# A minibinder against a Fiersviridae coat protein

Target, the coat protein: MAAITTLSLKNFATTEVDFIPSRIDAQTGIASYNTSASSYDERSNATISITLPKTNSTRVKVKGKVSIPVMDPVITTRRIDEVIATFEFSMPKNSTLGTRRDLRAYVADFLTDTVITKAVENFESPY

Starting binder, 87 residues: SLHEEKRIEKLVDQSWALMAFFQESDLADLSTKELEAGFARAERLRDRVERALAKHPQSKKANDMENIILLLPDLMGRIQIALNERQ

Structure prediction before any mutation:
């Protein structure tokens, strides 16, 4: 059993940034984590949710989201946009632990691969 | 056997349904009696799944049972925390 604790994520400069847990939304079951900027507009956000299979469903789904605000260059405390990454792990309820571990590890490694970093950072297609 | 595999399938289905119910529930809104009943049922299901897996490691549901064994203790722990807050 794991308690909800601060989520420490490294930015590109390898600085750990704390995402502080908020209350879990009871209707959605989403855990939400926010950086501690003074206004909500300035806060980066991360969320995670787990959907267990109900009757006639065979999938466990784990969904995550990370967002970073884009601030107005003149009024620097005003959010005018955001950058967002979302991901979903869709796994059969009868999948093996070893397979799920490999899936997570492949995704983590893929995110550091040159193909993905060029696409995300430079908008460069893989050809 | 076919009879044993059908019993396992029902047991597995009941275990997933219990876990989904408590995932969707706000534990603060459940009564102490509902929490206690949920804990007891989760404990019985875990024990039954463990025994079923030990007897039938090649069941079509063996992987489901392994995953349920990982998940039910987490559910029981969350229910126990909610019960402790009632005292």

The site spans target loops around A26–Q27, L52–K54 and K93–S95, neighbouring strand residues such as I50 and V60, and helical R100. The binder faces it with helix 1, the following loop and helix 3. Residues are the binder's unless marked as the target's.

All structures and binding effects here are model predictions, and experiments might disagree. Each design is made from, and compared with, the parent: the best design so far.

## The helices and the target's loops

Design 1 is N63T/D64Y/N67Y. N63 hydrogen-bonds to the backbone of target N94, and D64 rests against target K93 and N94. N67 hydrogen-bonds to target R100 and the backbone of target K93 and S95. Is this change predicted to help, hurt or be neutral?

Result: It hurts, and no reliable pose emerges. Bulky tyrosines may fit poorly where small polar groups meet the backbone, though no single substitution can be blamed.

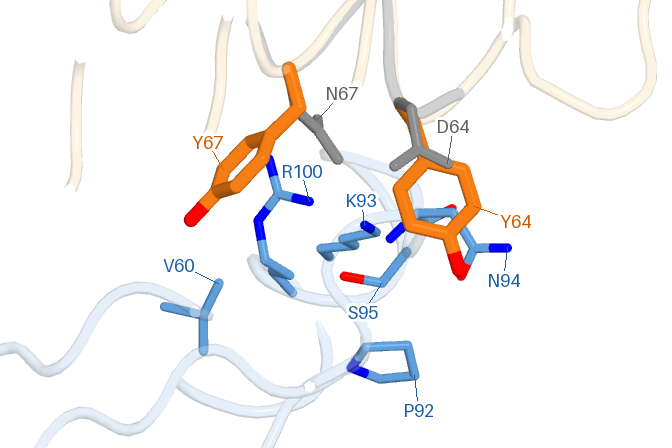
N67Y and D64Y laid onto the parent's pose near target K93, N94, S95 and R100, with old side chains gray, new ones orange and target residues blue. Here and below, any dashes link polar atoms that lie close in one sampled model; the text follows the consensus of the predictions, so the two can differ.

Design 2 is W16Y/Q23K/D64K. W16 lies against target P53, V60 and K93, Q23 hydrogen-bonds to the backbone of target I50 and L52, and D64 touches target K93 and N94. Does predicted binding drop?

Result: Yes, it drops, and the binder's placement is uncertain. A smaller ring, a lost amide and added positive charge near target lysines could each contribute.

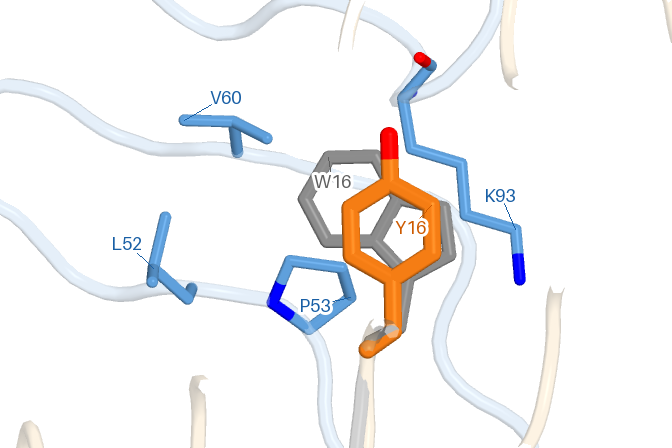
W16Y laid onto the parent's pose beside target L52, P53, V60 and K93.

Design 3 is D64→Q, which removes an acid lying against target K93 and N94. Is the modelled binder stronger or weaker than the parent?

Result: Neither, it is about on par. The charge seems dispensable, although the pose is too uncertain to show what glutamine touches.

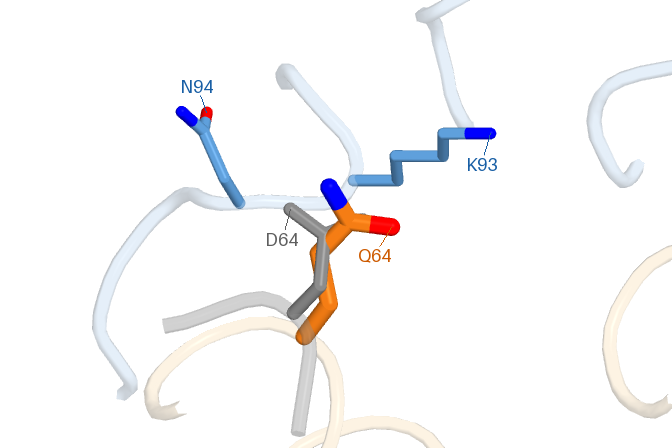
D64→Q beside target K93 and N94.

Design 4 is E24→R. E24 forms a salt bridge with target K54. How is predicted binding affected?

Result: It isn't, really. Arginine lies against target K54 despite their like charges and hydrogen-bonds to the backbone of target L52, perhaps offsetting the lost bridge. The starting design remains the parent.

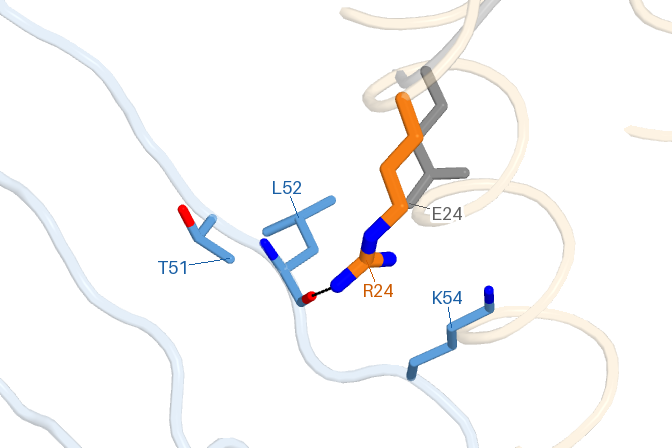
E24→R near target T51, L52 and K54.

Design 5 is D26N/D64E/I81Y. D26 touches target A26, D64 target K93 and N94, and I81 target M1. Would ordering it be expected to give a better binder?

Result: Yes, a better binder, and it becomes the parent. E64 keeps its packing and adds a salt bridge to target K93, while N26 only grazes target Q27 and Y81 target M1. Glutamate's longer reach may help, but the gain belongs to the whole set.

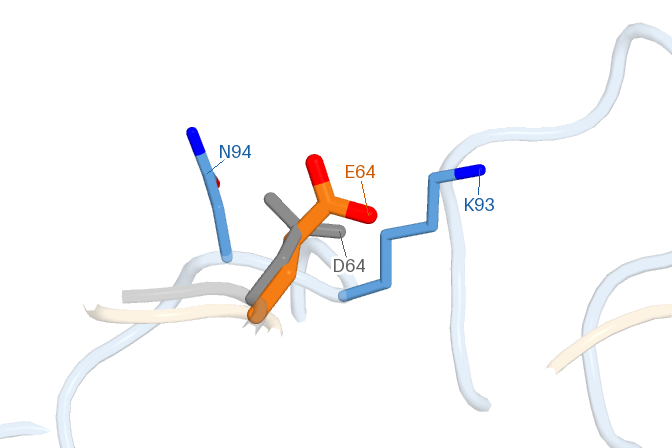
D64→E beside target K93 and N94.

## The binder's loop and helix 3

Design 6 is D74→K. D74, in helix 3, has no lasting contact with the target. Is this predicted to help, hurt or be neutral?

Result: It hurts, leaving no dependable pose. A positive charge may be unwelcome here, but the contacts offer no explanation.

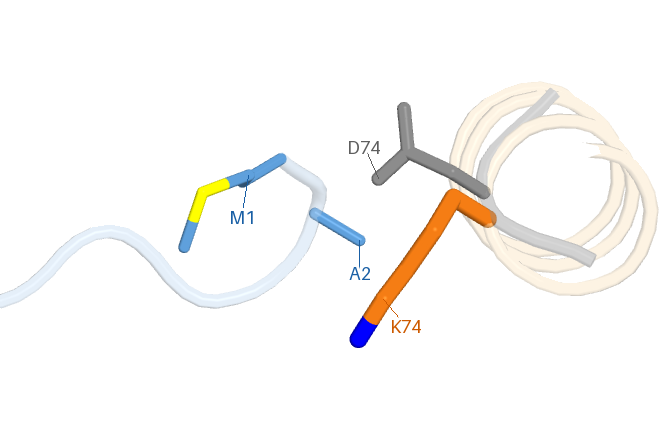
D74→K with target M1 and A2.

Design 7 is L27→W. L27, in the loop, makes no consistent target contact. Does predicted binding drop?

Result: No, it climbs, and this becomes the parent. W27 lies against target A26 and Q27, and its backbone hydrogen-bonds to the latter. S25 gains a backbone bond to target Q27, and R78 now bonds to the backbone of both target residues. The broad ring probably steadies this loop-to-loop contact, outweighing losses in helix 1 that include the E24 salt bridge.

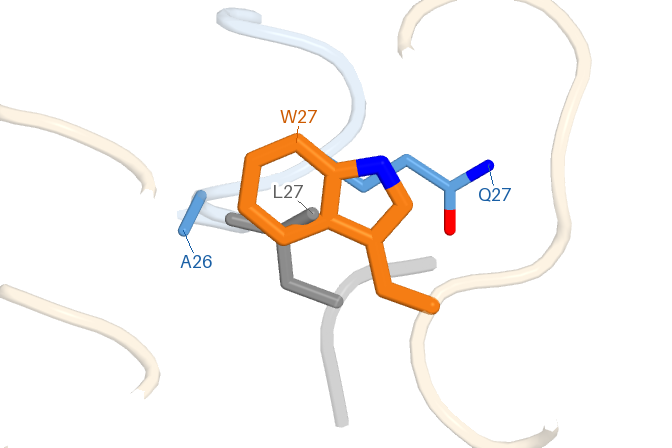
L27→W beside target A26 and Q27.

Design 8 is R78→D. R78 touches target A26 and hydrogen-bonds to the backbone of target A26 and Q27. Is the modelled binder stronger or weaker?

Result: Weaker. D78 contacts target M1 instead, W27 loses its backbone bond, and M19 and L71 leave target L52. Aspartate is short and cannot donate hydrogen bonds to backbone carbonyls, which likely loosens the hold on the target's loop.

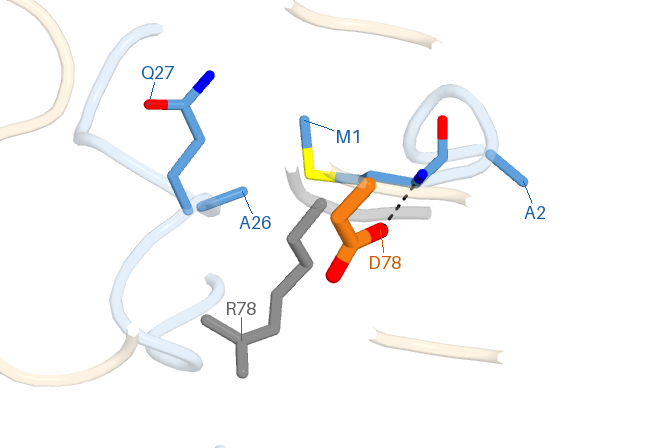
R78→D near target M1, A2, A26 and Q27.

Design 9 is W27→H. The tryptophan covers target A26 and Q27. How is predicted binding affected?

Result: Very negatively, and the binder cannot be placed with confidence. Histidine's smaller, more polar ring probably cannot supply the same packing surface.

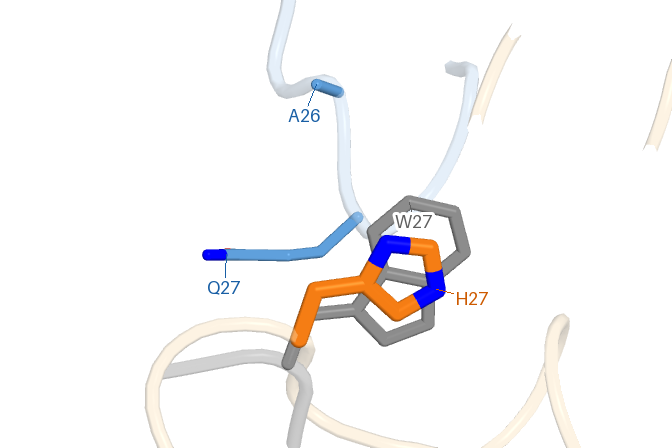
W27→H beside target A26 and Q27.

Design 10 is W27→M, replacing that same ring against target A26 and Q27 with a flexible chain. Would ordering it be expected to give a better binder?

Result: No, a worse binder. Methionine touches target A26 but loses both the packing and the backbone bond to target Q27. As with leucine, nonpolar character alone seems insufficient.

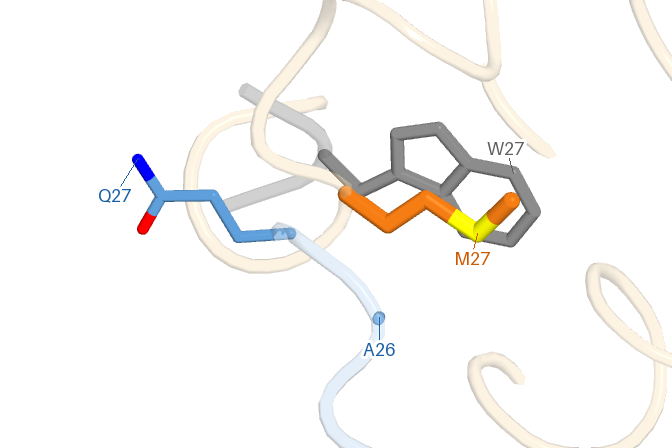
W27→M beside target A26 and Q27.

Design 11 is A20G/E64P/N67E. A20 brushes target P53, E64 pairs with target K93, and N67 hydrogen-bonds to target R100 and the backbone of target K93 and S95. Is this predicted to help, hurt or be neutral?

Result: It hurts badly, with no trustworthy pose. Glycine and proline tend to destabilize helices, and glutamate lacks asparagine's hydrogen-bond donor. Any of these could be responsible.

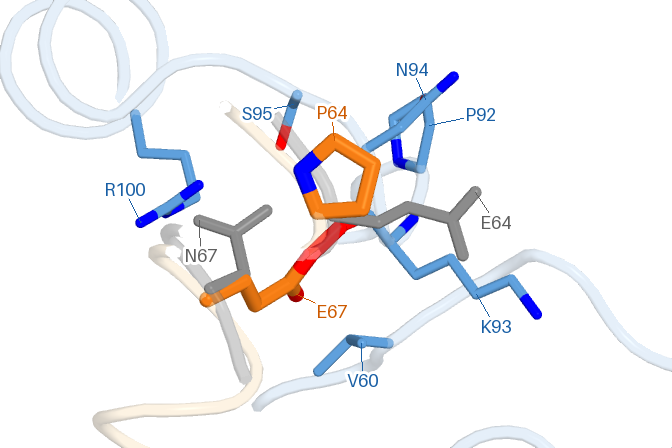
N67→E and E64→P near target K93, N94, S95 and R100.

Design 12 is D74→Y. The parent's aspartate still has no regular partner on the target. Does predicted binding drop?

Result: No, it climbs sharply, making this the parent. Y74 packs against target I50 and L52 and hydrogen-bonds to the backbone of target I50. Tyrosine seems well suited, with a ring for the nonpolar side chains and a hydroxyl for the backbone. W16 regains target V60, and A20 and Q23 meet target K54, while E64 loses its salt bridge.

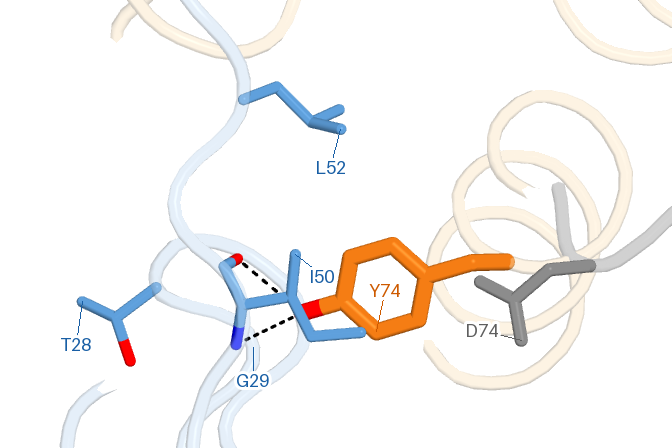
D74→Y near target T28, G29, I50 and L52.

Design 13 is Y74→N, replacing the ring that meets target I50 and L52 with an amide. Is the modelled binder stronger or weaker?

Result: Much weaker. N74 makes no sustained contact, and the helix 1 contacts just gained disappear, although the E64 salt bridge returns. This suggests that tyrosine's benefit comes from its reach and packing, beyond simply removing an acid.

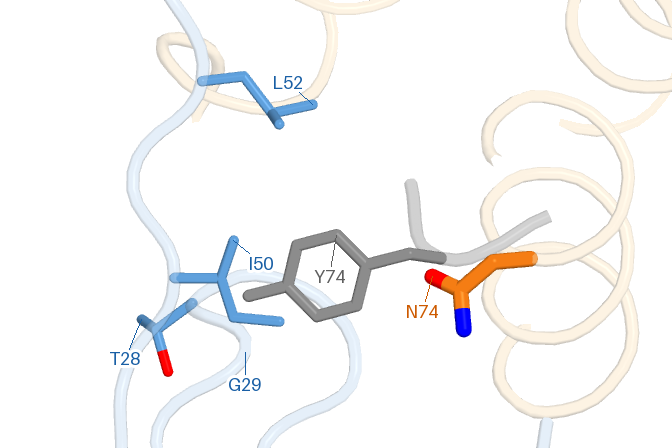
Y74→N near target T28, G29, I50 and L52.

## Around the rim of the interface

Design 14 is N26M/L70F/R78Q. N26 grazes target Q27 and L70 target R100. R78 lies against target G29 and hydrogen-bonds to the backbone of target A26 and Q27. How is predicted binding affected?

Result: Negatively. Q78 keeps arginine's contacts, and M26 and F70 remain marginal. Q23 leaves target T51, but contacts are gained elsewhere, so the cause is unclear.

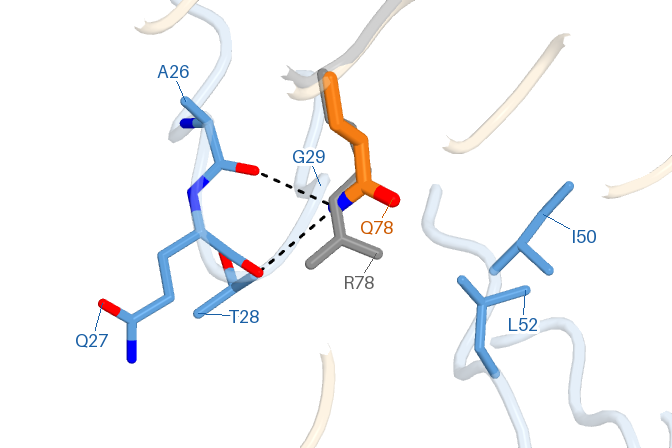
R78→Q near target A26, Q27, G29, I50 and L52.

Design 15 is E64→S. E64 now rests against target K93 and N94 without a salt bridge. Would ordering it be expected to give a better binder?

Result: No, an equivalent binder, so E64 stays. Serine hardly reaches either target residue, suggesting that this packing contributes little.

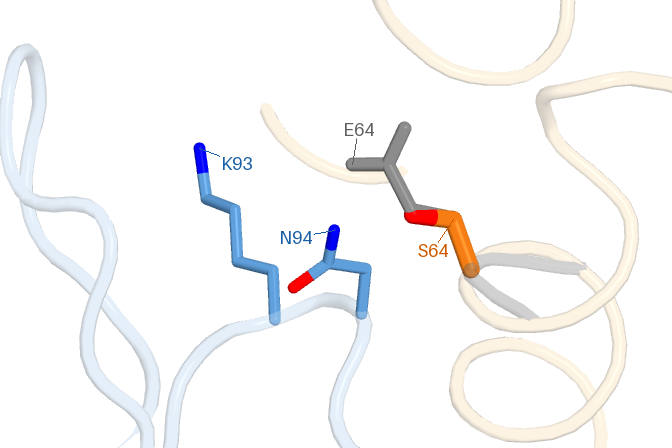
E64→S beside target K93 and N94.

Design 16 is M19Y/W27Q/A82M. M19 contacts target L52, W27 covers target A26 and Q27, and A82 brushes target A26. Is this predicted to help, hurt or be neutral?

Result: It hurts badly. Y19 still meets target L52 and M82 packs against target A26, but Q27 in the binder keeps only its backbone bond. L75 leaves target L52, and R78 loses its bond to target A26. Removing the tryptophan is a plausible cause, given designs 9 and 10, though the other substitutions may contribute.

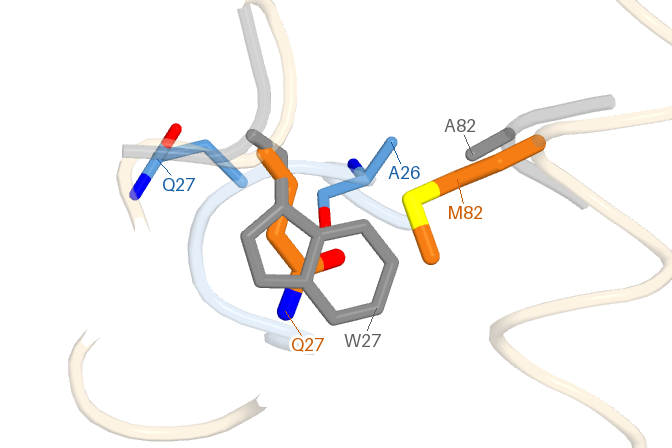
W27→Q and A82→M beside target A26 and Q27.

Design 17 is Y81→F. In the current parent, Y81 lies against target I24. Does predicted binding drop?

Result: No, it holds steady. Phenylalanine keeps that contact, so the hydroxyl appears unnecessary, and losing the salt bridge between E85 and target R23 has little apparent cost. Y81 is retained.

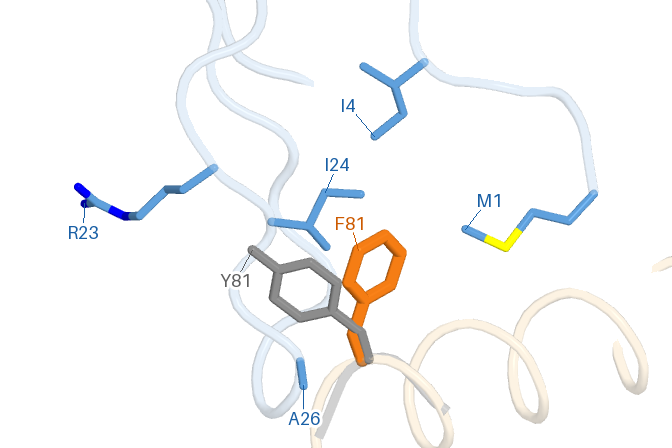
Y81→F near target R23, I24 and A26.

Design 18 is S25→G. S25 hydrogen-bonds through its backbone to target Q27. Is the modelled binder stronger or weaker?

Result: Neither, it about matches the parent, which is kept. Glycine preserves the bond, presumably because no side chain is needed to make it.

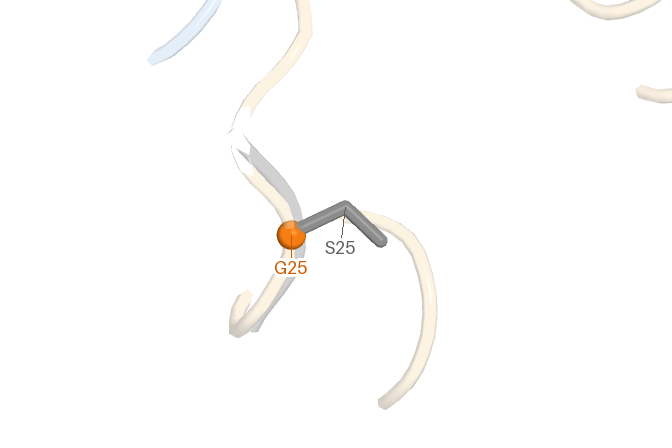
S25→G, with no target residue close enough to be drawn.

## What the target wants

The best design overall is design 12, carrying D26N/L27W/D64E/D74Y/I81Y. It is predicted to bind far better than the start, with a confidently modelled interface.

Its sequence: SLHEEKRIEKLVDQSWALMAFFQESNWADLSTKELEAGFARAERLRDRVERALAKHPQSKKANEMENIILLLPYLMGRIQYALNERQ

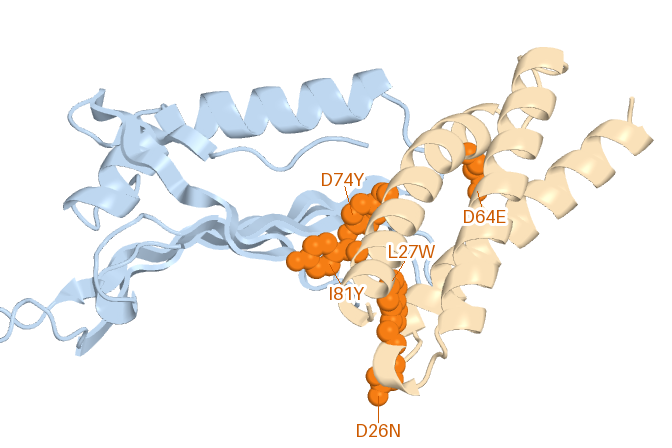
The final complex, with the target pale blue, the binder pale orange and side chains that differ from the start as orange spheres.

The predictions most clearly favor two large aromatic residues: tryptophan at 27, covering target A26 and Q27, and tyrosine at 74, packing against target I50 and L52 while bonding to the backbone. They also favor a long hydrogen-bond donor at 78, with arginine preferred over aspartate.

The favored design surrounds target L52 with nonpolar M19, L71 and L75. It keeps W16 against target P53, V60 and K93, and the amides of Q23 and N67 against target backbone, although none of these residues is tested alone.

Positions 24, 25, 64 and 81 tolerate the single substitutions tried, and salt bridges at the rim appear to count for less than aromatic packing. The predictions argue against smaller side chains at 27, short polar residues or lysine at 74, an acid at 78 and, more tentatively, glycine or proline within the contacting helices.